User: The target is translation initiation factor 2 subunit beta from Candidatus Lokiarchaeota: MSEEEYTKLLDRAFEKIPEGFHETDRWKIPTARLEFEGKNTLIVNFKEIIENLKRDDKHFIKFILQEVGTAGGIKGNKAILKGKQKLSTIDRLIKNYCEKFVICETCLKPDTVIIKEGRSHLLVCHACGTRHPVKL

The starting nanobody, numbered sequentially along its chain, is: QVQLVEYGGGSVQAGGYLRLSCVASGSGADLFVAGWYRQAPGKERELVASIFISGRAHYADSVKGRFTISRDNAKNTVYLQMNSLKPEDTAVYYCAAVSVSDLGKVYWGQGTQVTVSS

Here is the predicted structure of the unmutated complex.
């Protein structure tokens, strides 16, 4: 791949970033709001968390469910998890998600996207150009 | 907002060791991620190591096995233990960090000199 073609691919990836990414959305890590429904836990602000993270909702919920070790899924604007979960646990996992899939470990900036390259996915930092393989 | 101050720089002979500290203070001193960077004369600034609030760390290839980054969240302090120092490690070392309260802003310290003589 030529340098010119590589630069074009980066420019196209950057153009797909939501418009608010580069300014006033420099933002704190979202925190969850929980409600309980019987023996289940609802993340009632799930849609807001996803919009803040600018990542795929199915990938995010899969990460949460795997780390908790429970079943659940997306329910409208909310997420449902089996069992009564602690807020501190869910908030810690949101932070862990950000460190694995949002923040560049080289330059510390959140200016990243996930792209598919062949069978692999990469976390690409638009601030420093670092490319890091990630598992979705 | 967040102020970062580095401590522990100095001069040592090759094969020696130093421990750097970076103390964060001010509102928002709860660090999500922090890193140590270095810049030698005539060179570009480069990452040495970074560490997330979880304790997950990343190292430059040139320092793996010799340097260890760690953090004490209760003291808002990040450490760099530098063992088996080489003349090539001579540089100004900078602390940088991002607060949990604003992921878009990187704070920088003033730097501390590390000199490793043959």
């Amino acid at each position: 791949m030529s340098e010119e073609e590589y630069t074009k691919l980066l420019d196209r990836a950057f153009e797909k970033i939501p418009e608010g990414f580069h300014e006033t959305d420099r933002w704190k890590i979202p925190t969850a709001r929980l409600e309980f429904e019987g023996k289940n836990t609802l993340i009632v602000n799930f849609k807001e968390i996803i919009e803040n993270l600018k990542r795929d909702d199915k990938h995010f919920i899969k990460f949460i469910l795997q780390e908790v070790g429970t079943a659940g899924g997306i329910k409208g604007n909310k997420a449902i998890l089996k069992g009564k979960q602690k807020l501190s646990t869910i908030d810690r996992l949101i932070k862990n998600y950000c460190e694995k899939f949002v923040i560049c470990e080289t330059c510390l900036k959140p200016d990243t996207v996930i792209i598919k390259e062949g069978r692999s996915h990469l976390l690409v930092c638009h601030a420093c150009g670092t490319r890091h393989p990630v598992k979705l | 907002q967040v102020q970062l101050v580095e401590y522990g720089g100095g001069s040592v002979q090759a094969g020696g060791y130093l421990r750097l500290s970076c103390v964060a203070s001010g509102s928002g001193a709860d660090l999500f991620v922090a890193g140590w960077y270095r810049q030698a004369p005539g060179k570009e600034r480069e990452l040495v190591a970074s560490i997330f609030i979880s304790g997950r760390a990343h190292y430059a290839d040139s320092v793996k096995g010799r340097f260890t980054i760690s953090r004490d969240n209760a003291k808002n302090t990040v450490y760099l233990q530098m063992n088996s120092l080489k003349p090539e490690d001579t540089a100004v070392y900078y602390c940088a960090a991002v607060s949990v309260s604003d992921l878009g802003k990187v704070y920088w310290g003033q730097g501390t000199q590390v000199t490793v003589s043959s």

Where does it sit?

Reply: It covers the target's W27–I29 loop, the helix bearing E99, and the loop from I103 to K109. All structures and binding effects here are computed, not measured.

User: How would you classify the variant with F32A and L103T?

Reply: As strongly affinity-reducing in the prediction. The binder's F32 (CDR1) and L103 (CDR3) both rest against the target's I29 and I103. Shrinking them probably empties this hydrophobic contact, though no reliable pose emerges.

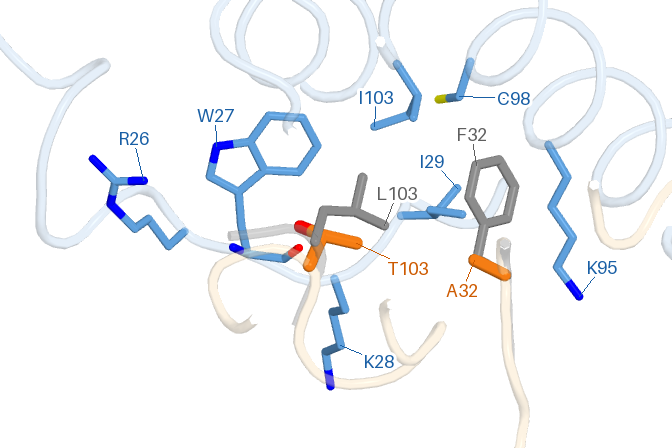
F32A and L103T overlaid on the earlier pose near target W27, I29 and I103, with old side chains gray, new ones orange and target residues blue. Only one of the repeated predictions is pictured each time, with dashes for its possible hydrogen bonds; a bond that most other predictions lack is treated as absent in the text.

User: Is the nanobody better or worse after A96E and V98I?

Reply: Far worse, by prediction, with no dependable pose. In CDR3, V98 lies against the target's L108 and A96 grazes it. Charge or extra bulk may fit poorly beside that leucine.

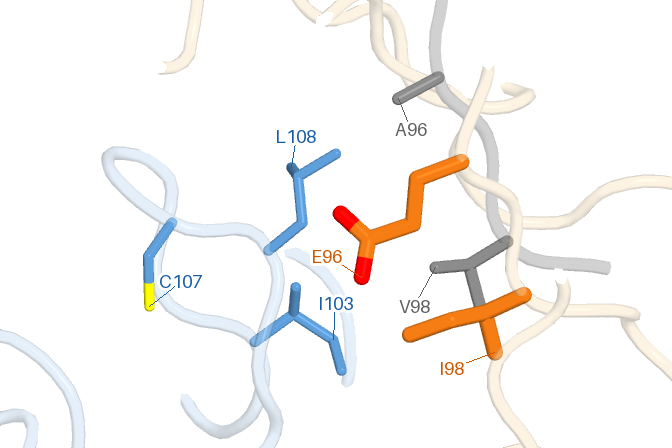
A96E and V98I near target C107 and L108.

User: What is the effect of S54L with A97P?

Reply: Very unfavourable: modelled binding suffers and placement becomes uncertain. Leucine cannot keep the side-chain hydrogen bond from CDR2's S54 to the target's E99, and proline may distort the base of CDR3.

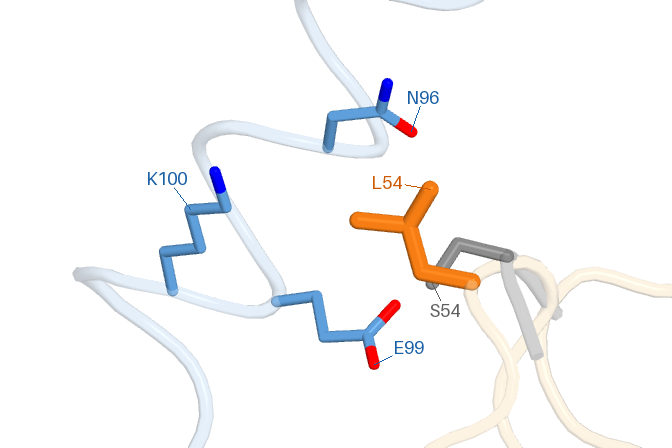
S54L near target N96, E99 and K100.

User: Do F32S, I53A, V100A and S101L weaken or strengthen binding?

Reply: They weaken predicted binding greatly, leaving no credible pose. The last three positions make only glancing contacts, so losing F32's packing is a plausible cause, though it is not isolated.

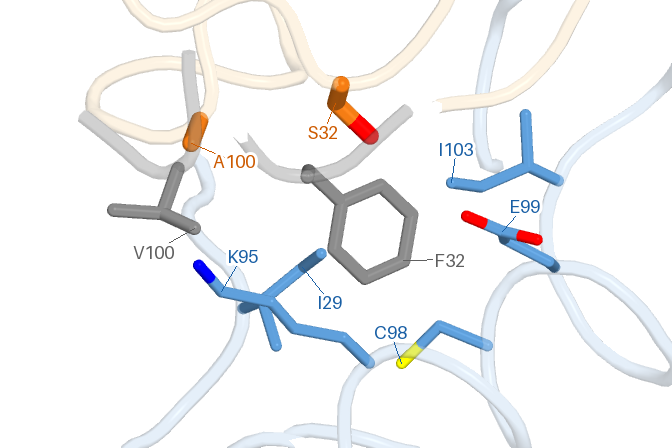
F32S and V100A near target I29, E99 and I103.

User: What is expected from F32L, V100F, D102N and G104R?

Reply: Probably diminished binding. In CDR3, F100 packs against the target's I29, K95 and I103, N102 meets R26, and R104 forms salt bridges with D25 and D111. However, the binder's L32 and L103 both lose I29, and R104 approaches the target's positively charged K109. These costs may outweigh the gains.

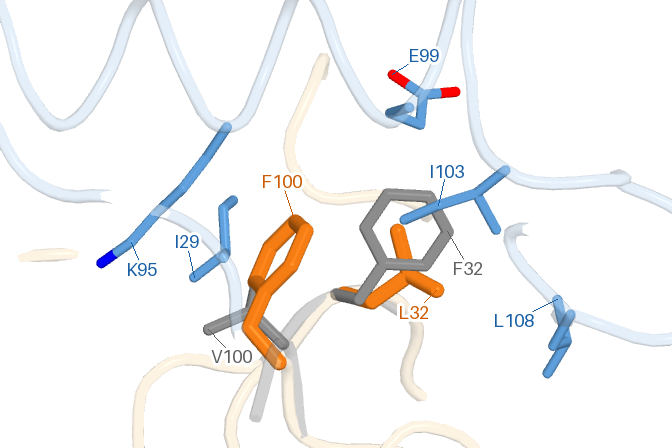
F32L and V100F near target I29, K95 and I103, with the old binder overlaid on the new pose.

User: How does the variant with F32V and A97T rate?

Reply: As sharply affinity-reducing, with no trustworthy pose computed. Valine may be too short to reach the target's I29 and I103, but threonine near L108 could also contribute.

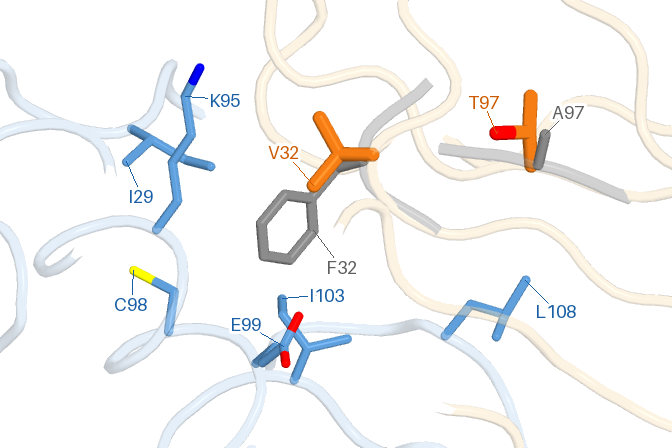
F32V and A97T overlaid on the earlier pose near target I29, I103 and L108.

User: Is binding better or worse with S54H, D102Y, L103I and G104T?

Reply: It is predicted to be much worse, and the pose is unresolved. Branched residues at 103 and 104 might disturb the backbone hydrogen bond from the binder's L103 to the target's W27. S54's bond to E99 is also at risk.

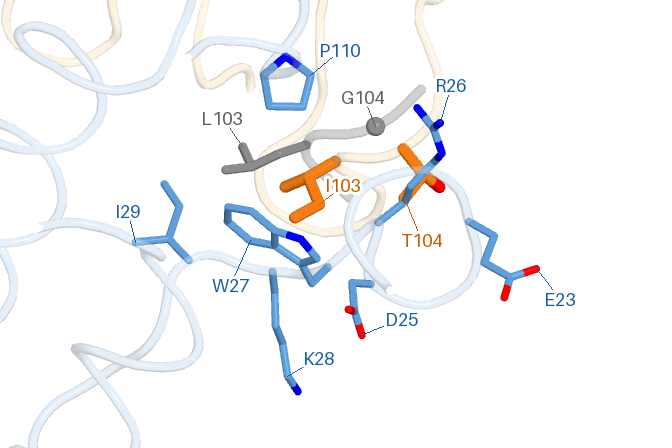
L103I and G104T overlaid on the earlier pose near target W27, I29 and P110.

User: How would you characterise R56H with D102N?

Reply: Favourable: predicted binding improves, making this the best design so far. The pose shifts, and the binder's N102 hydrogen-bonds to the backbone of the target's D25 and W27, where aspartate had little contact. An amide can donate such bonds, which a carboxylate cannot. In CDR2, H56 gives up arginine's bonds to E99 and E105, while H58 gains one to E105.

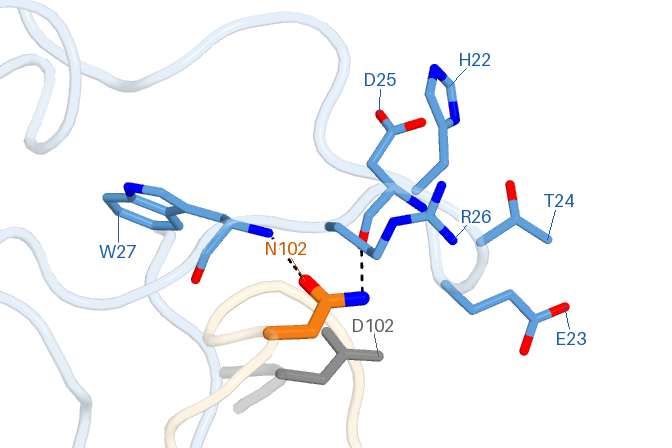
D102N near target D25, R26 and W27.

User: Does adding I53D and V106K weaken or strengthen binding?

Reply: It strengthens modelled binding, and both changes are kept. D53 in CDR2 forms a salt bridge with the target's K95, where isoleucine had no stable contact. K106 in CDR3 still packs against L108, lets go of K109 and hydrogen-bonds to C107's backbone. Either new polar contact could help.

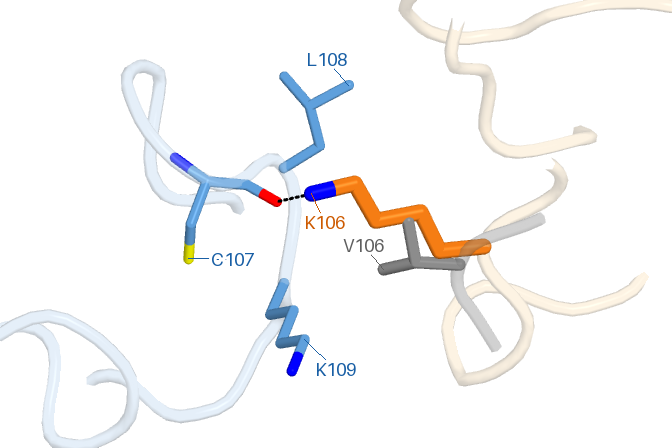
V106K near target C107, L108 and K109.

User: What outcome is expected for H56R with K105R?

Reply: Probably unchanged binding, so neither is kept. R56 trades histidine's hydrogen bond to the target's E99 for salt bridges with E99 and E105, apparently an even exchange. Binder position 105 has no lasting contact either way.

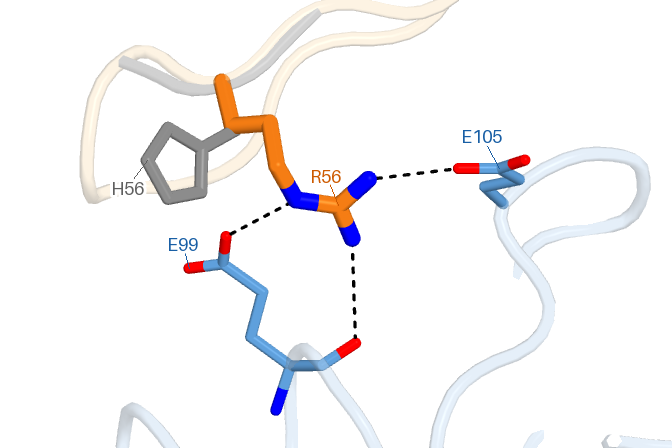
H56R near target E99 and E105, with the old binder overlaid on the new pose.

User: How would you classify F32L, H56R, V100F and G104R together?

Reply: As affinity-enhancing in the prediction, and all four carry forward. L32 touches less than phenylalanine but holds the target's I29 and I103. F100 leaves I29 for K95, R56 bonds to E99's backbone, and R104 lies against W27 while pairing with D111.

This variant differs from the earlier one containing L32, F100 and R104 only by D53 and K106. That pair seems to let the other changes fit, with I29 still covered and R104 clear of K109.

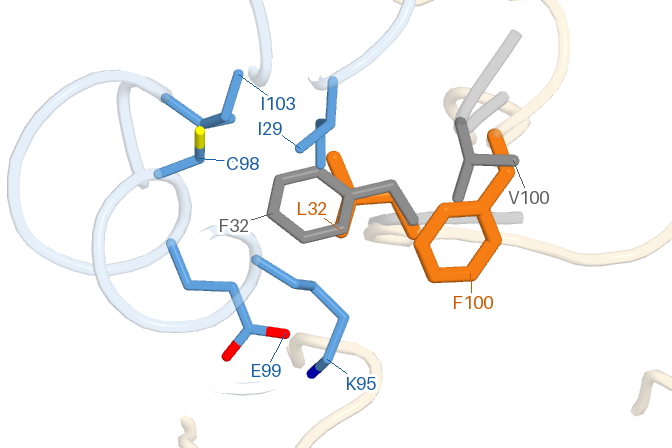
F32L and V100F near target I29, K95 and I103.

User: Are V33W and A96L better or worse than the best design so far?

Reply: Far worse, as modelled. CDR1's V33 contacts the target's L108. The larger W33 also reaches L10 and F14, and L96 meets F14. The bulk appears to displace the binder: framework residues Y37 and L47 lose the target's T106, and L32 loses I29.

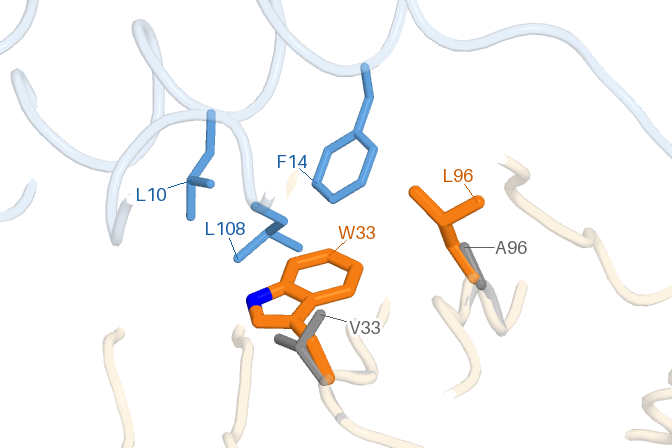
V33W and A96L near target L10, F14 and L108, with the old binder overlaid on the new pose.

User: What is the effect of D53Y with S101P?

Reply: Unfavourable: computed binding suffers. Y53 only brushes the target's K95, losing the salt bridge, although the binder's D30 picks one up. In CDR3, P101 exchanges a backbone bond to R26 for contacts with K28 and I29, while N102 loses R26 and L32 loses I29. Either change could be responsible.

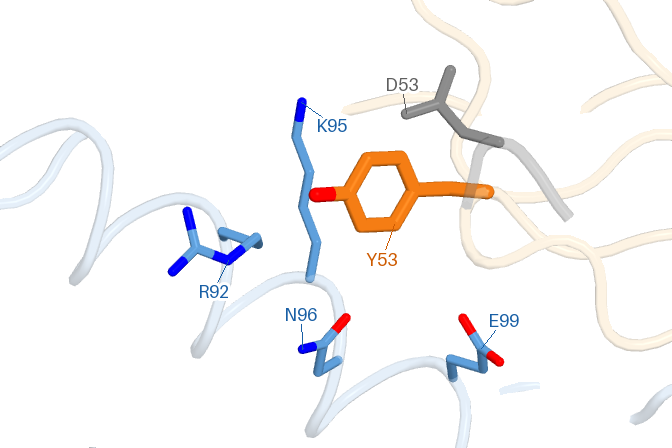
D53Y near target K95 and E99.

User: Do S50K and N102D weaken or strengthen binding?

Reply: They weaken it greatly in the prediction. Lysine might seem suited to the target's E105, but CDR2's S50 bonds to that residue's backbone, and K50 hardly reaches it. D102 loses asparagine's contacts with R26 and W27. The pose shifts, and the framework releases T106.

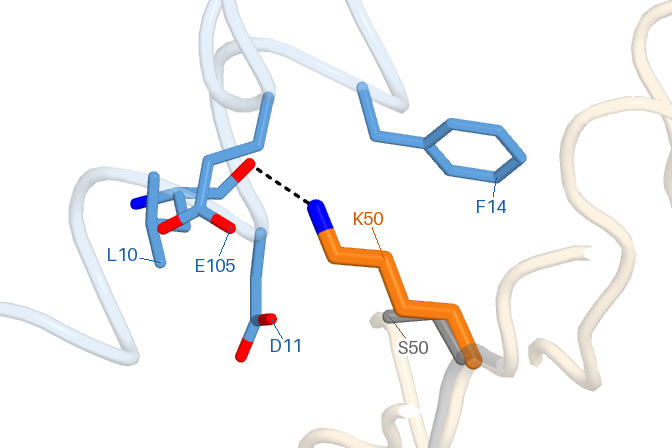
S50K near target E105, with the old binder overlaid on the new pose.

User: What is expected from L32R, S50L, R56L and H58F?

Reply: Probably much diminished binding, with no convincing pose. Arginine brings charge to the hydrophobic contact with the target's I29 and I103, while the CDR2 changes remove side chains that hydrogen-bond to E99 and E105.

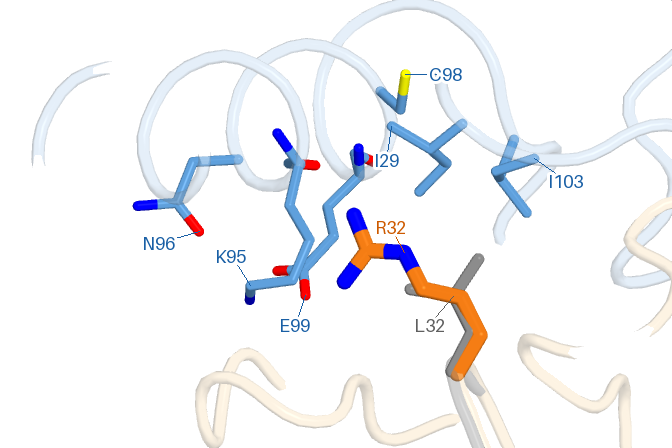
L32R overlaid on the earlier pose near target I29, E99 and I103.

User: Which design is best overall?

Reply: The one carrying F32L, I53D, V100F, D102N, G104R and V106K, with R56 restored. It is predicted to bind far better than the start, with a confidently modelled interface.

Its sequence is: QVQLVEYGGGSVQAGGYLRLSCVASGSGADLLVAGWYRQAPGKERELVASIFDSGRAHYADSVKGRFTISRDNAKNTVYLQMNSLKPEDTAVYYCAAVSFSNLRKKYWGQGTQVTVSS

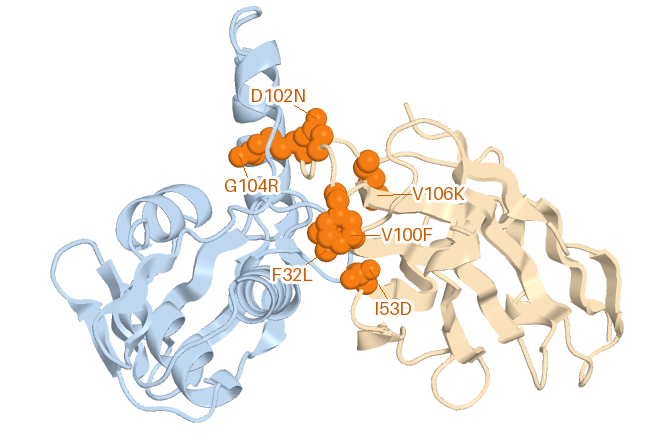
The whole final complex, with the target pale blue, the binder pale orange and side chains differing from the start as orange spheres.

User: What does this target want from a binder?

Reply: The predictions favour a hydrophobic centre with polar contacts around it. Binder L32 (or F32) and L103 cover the target's I29 and I103, while compact V33 and V98 meet L108, and Y37 and L47 hold T106. In CDR2, S50, S54, H58 and arginine or histidine at 56 hydrogen-bond to E99 and E105.

At the edges, they favour an acid at 53 for K95, an amide at 102 for W27's backbone and lysine at 106 for C107's backbone. F100 against K95 and R104 beside D111 appear in an improved design only alongside D53 and K106.

They disfavour small or charged residues at 32, bulk at 33, 50 and 96, and stripping CDR2 of its polar side chains. Because the changes come in groups, each preference remains an inference.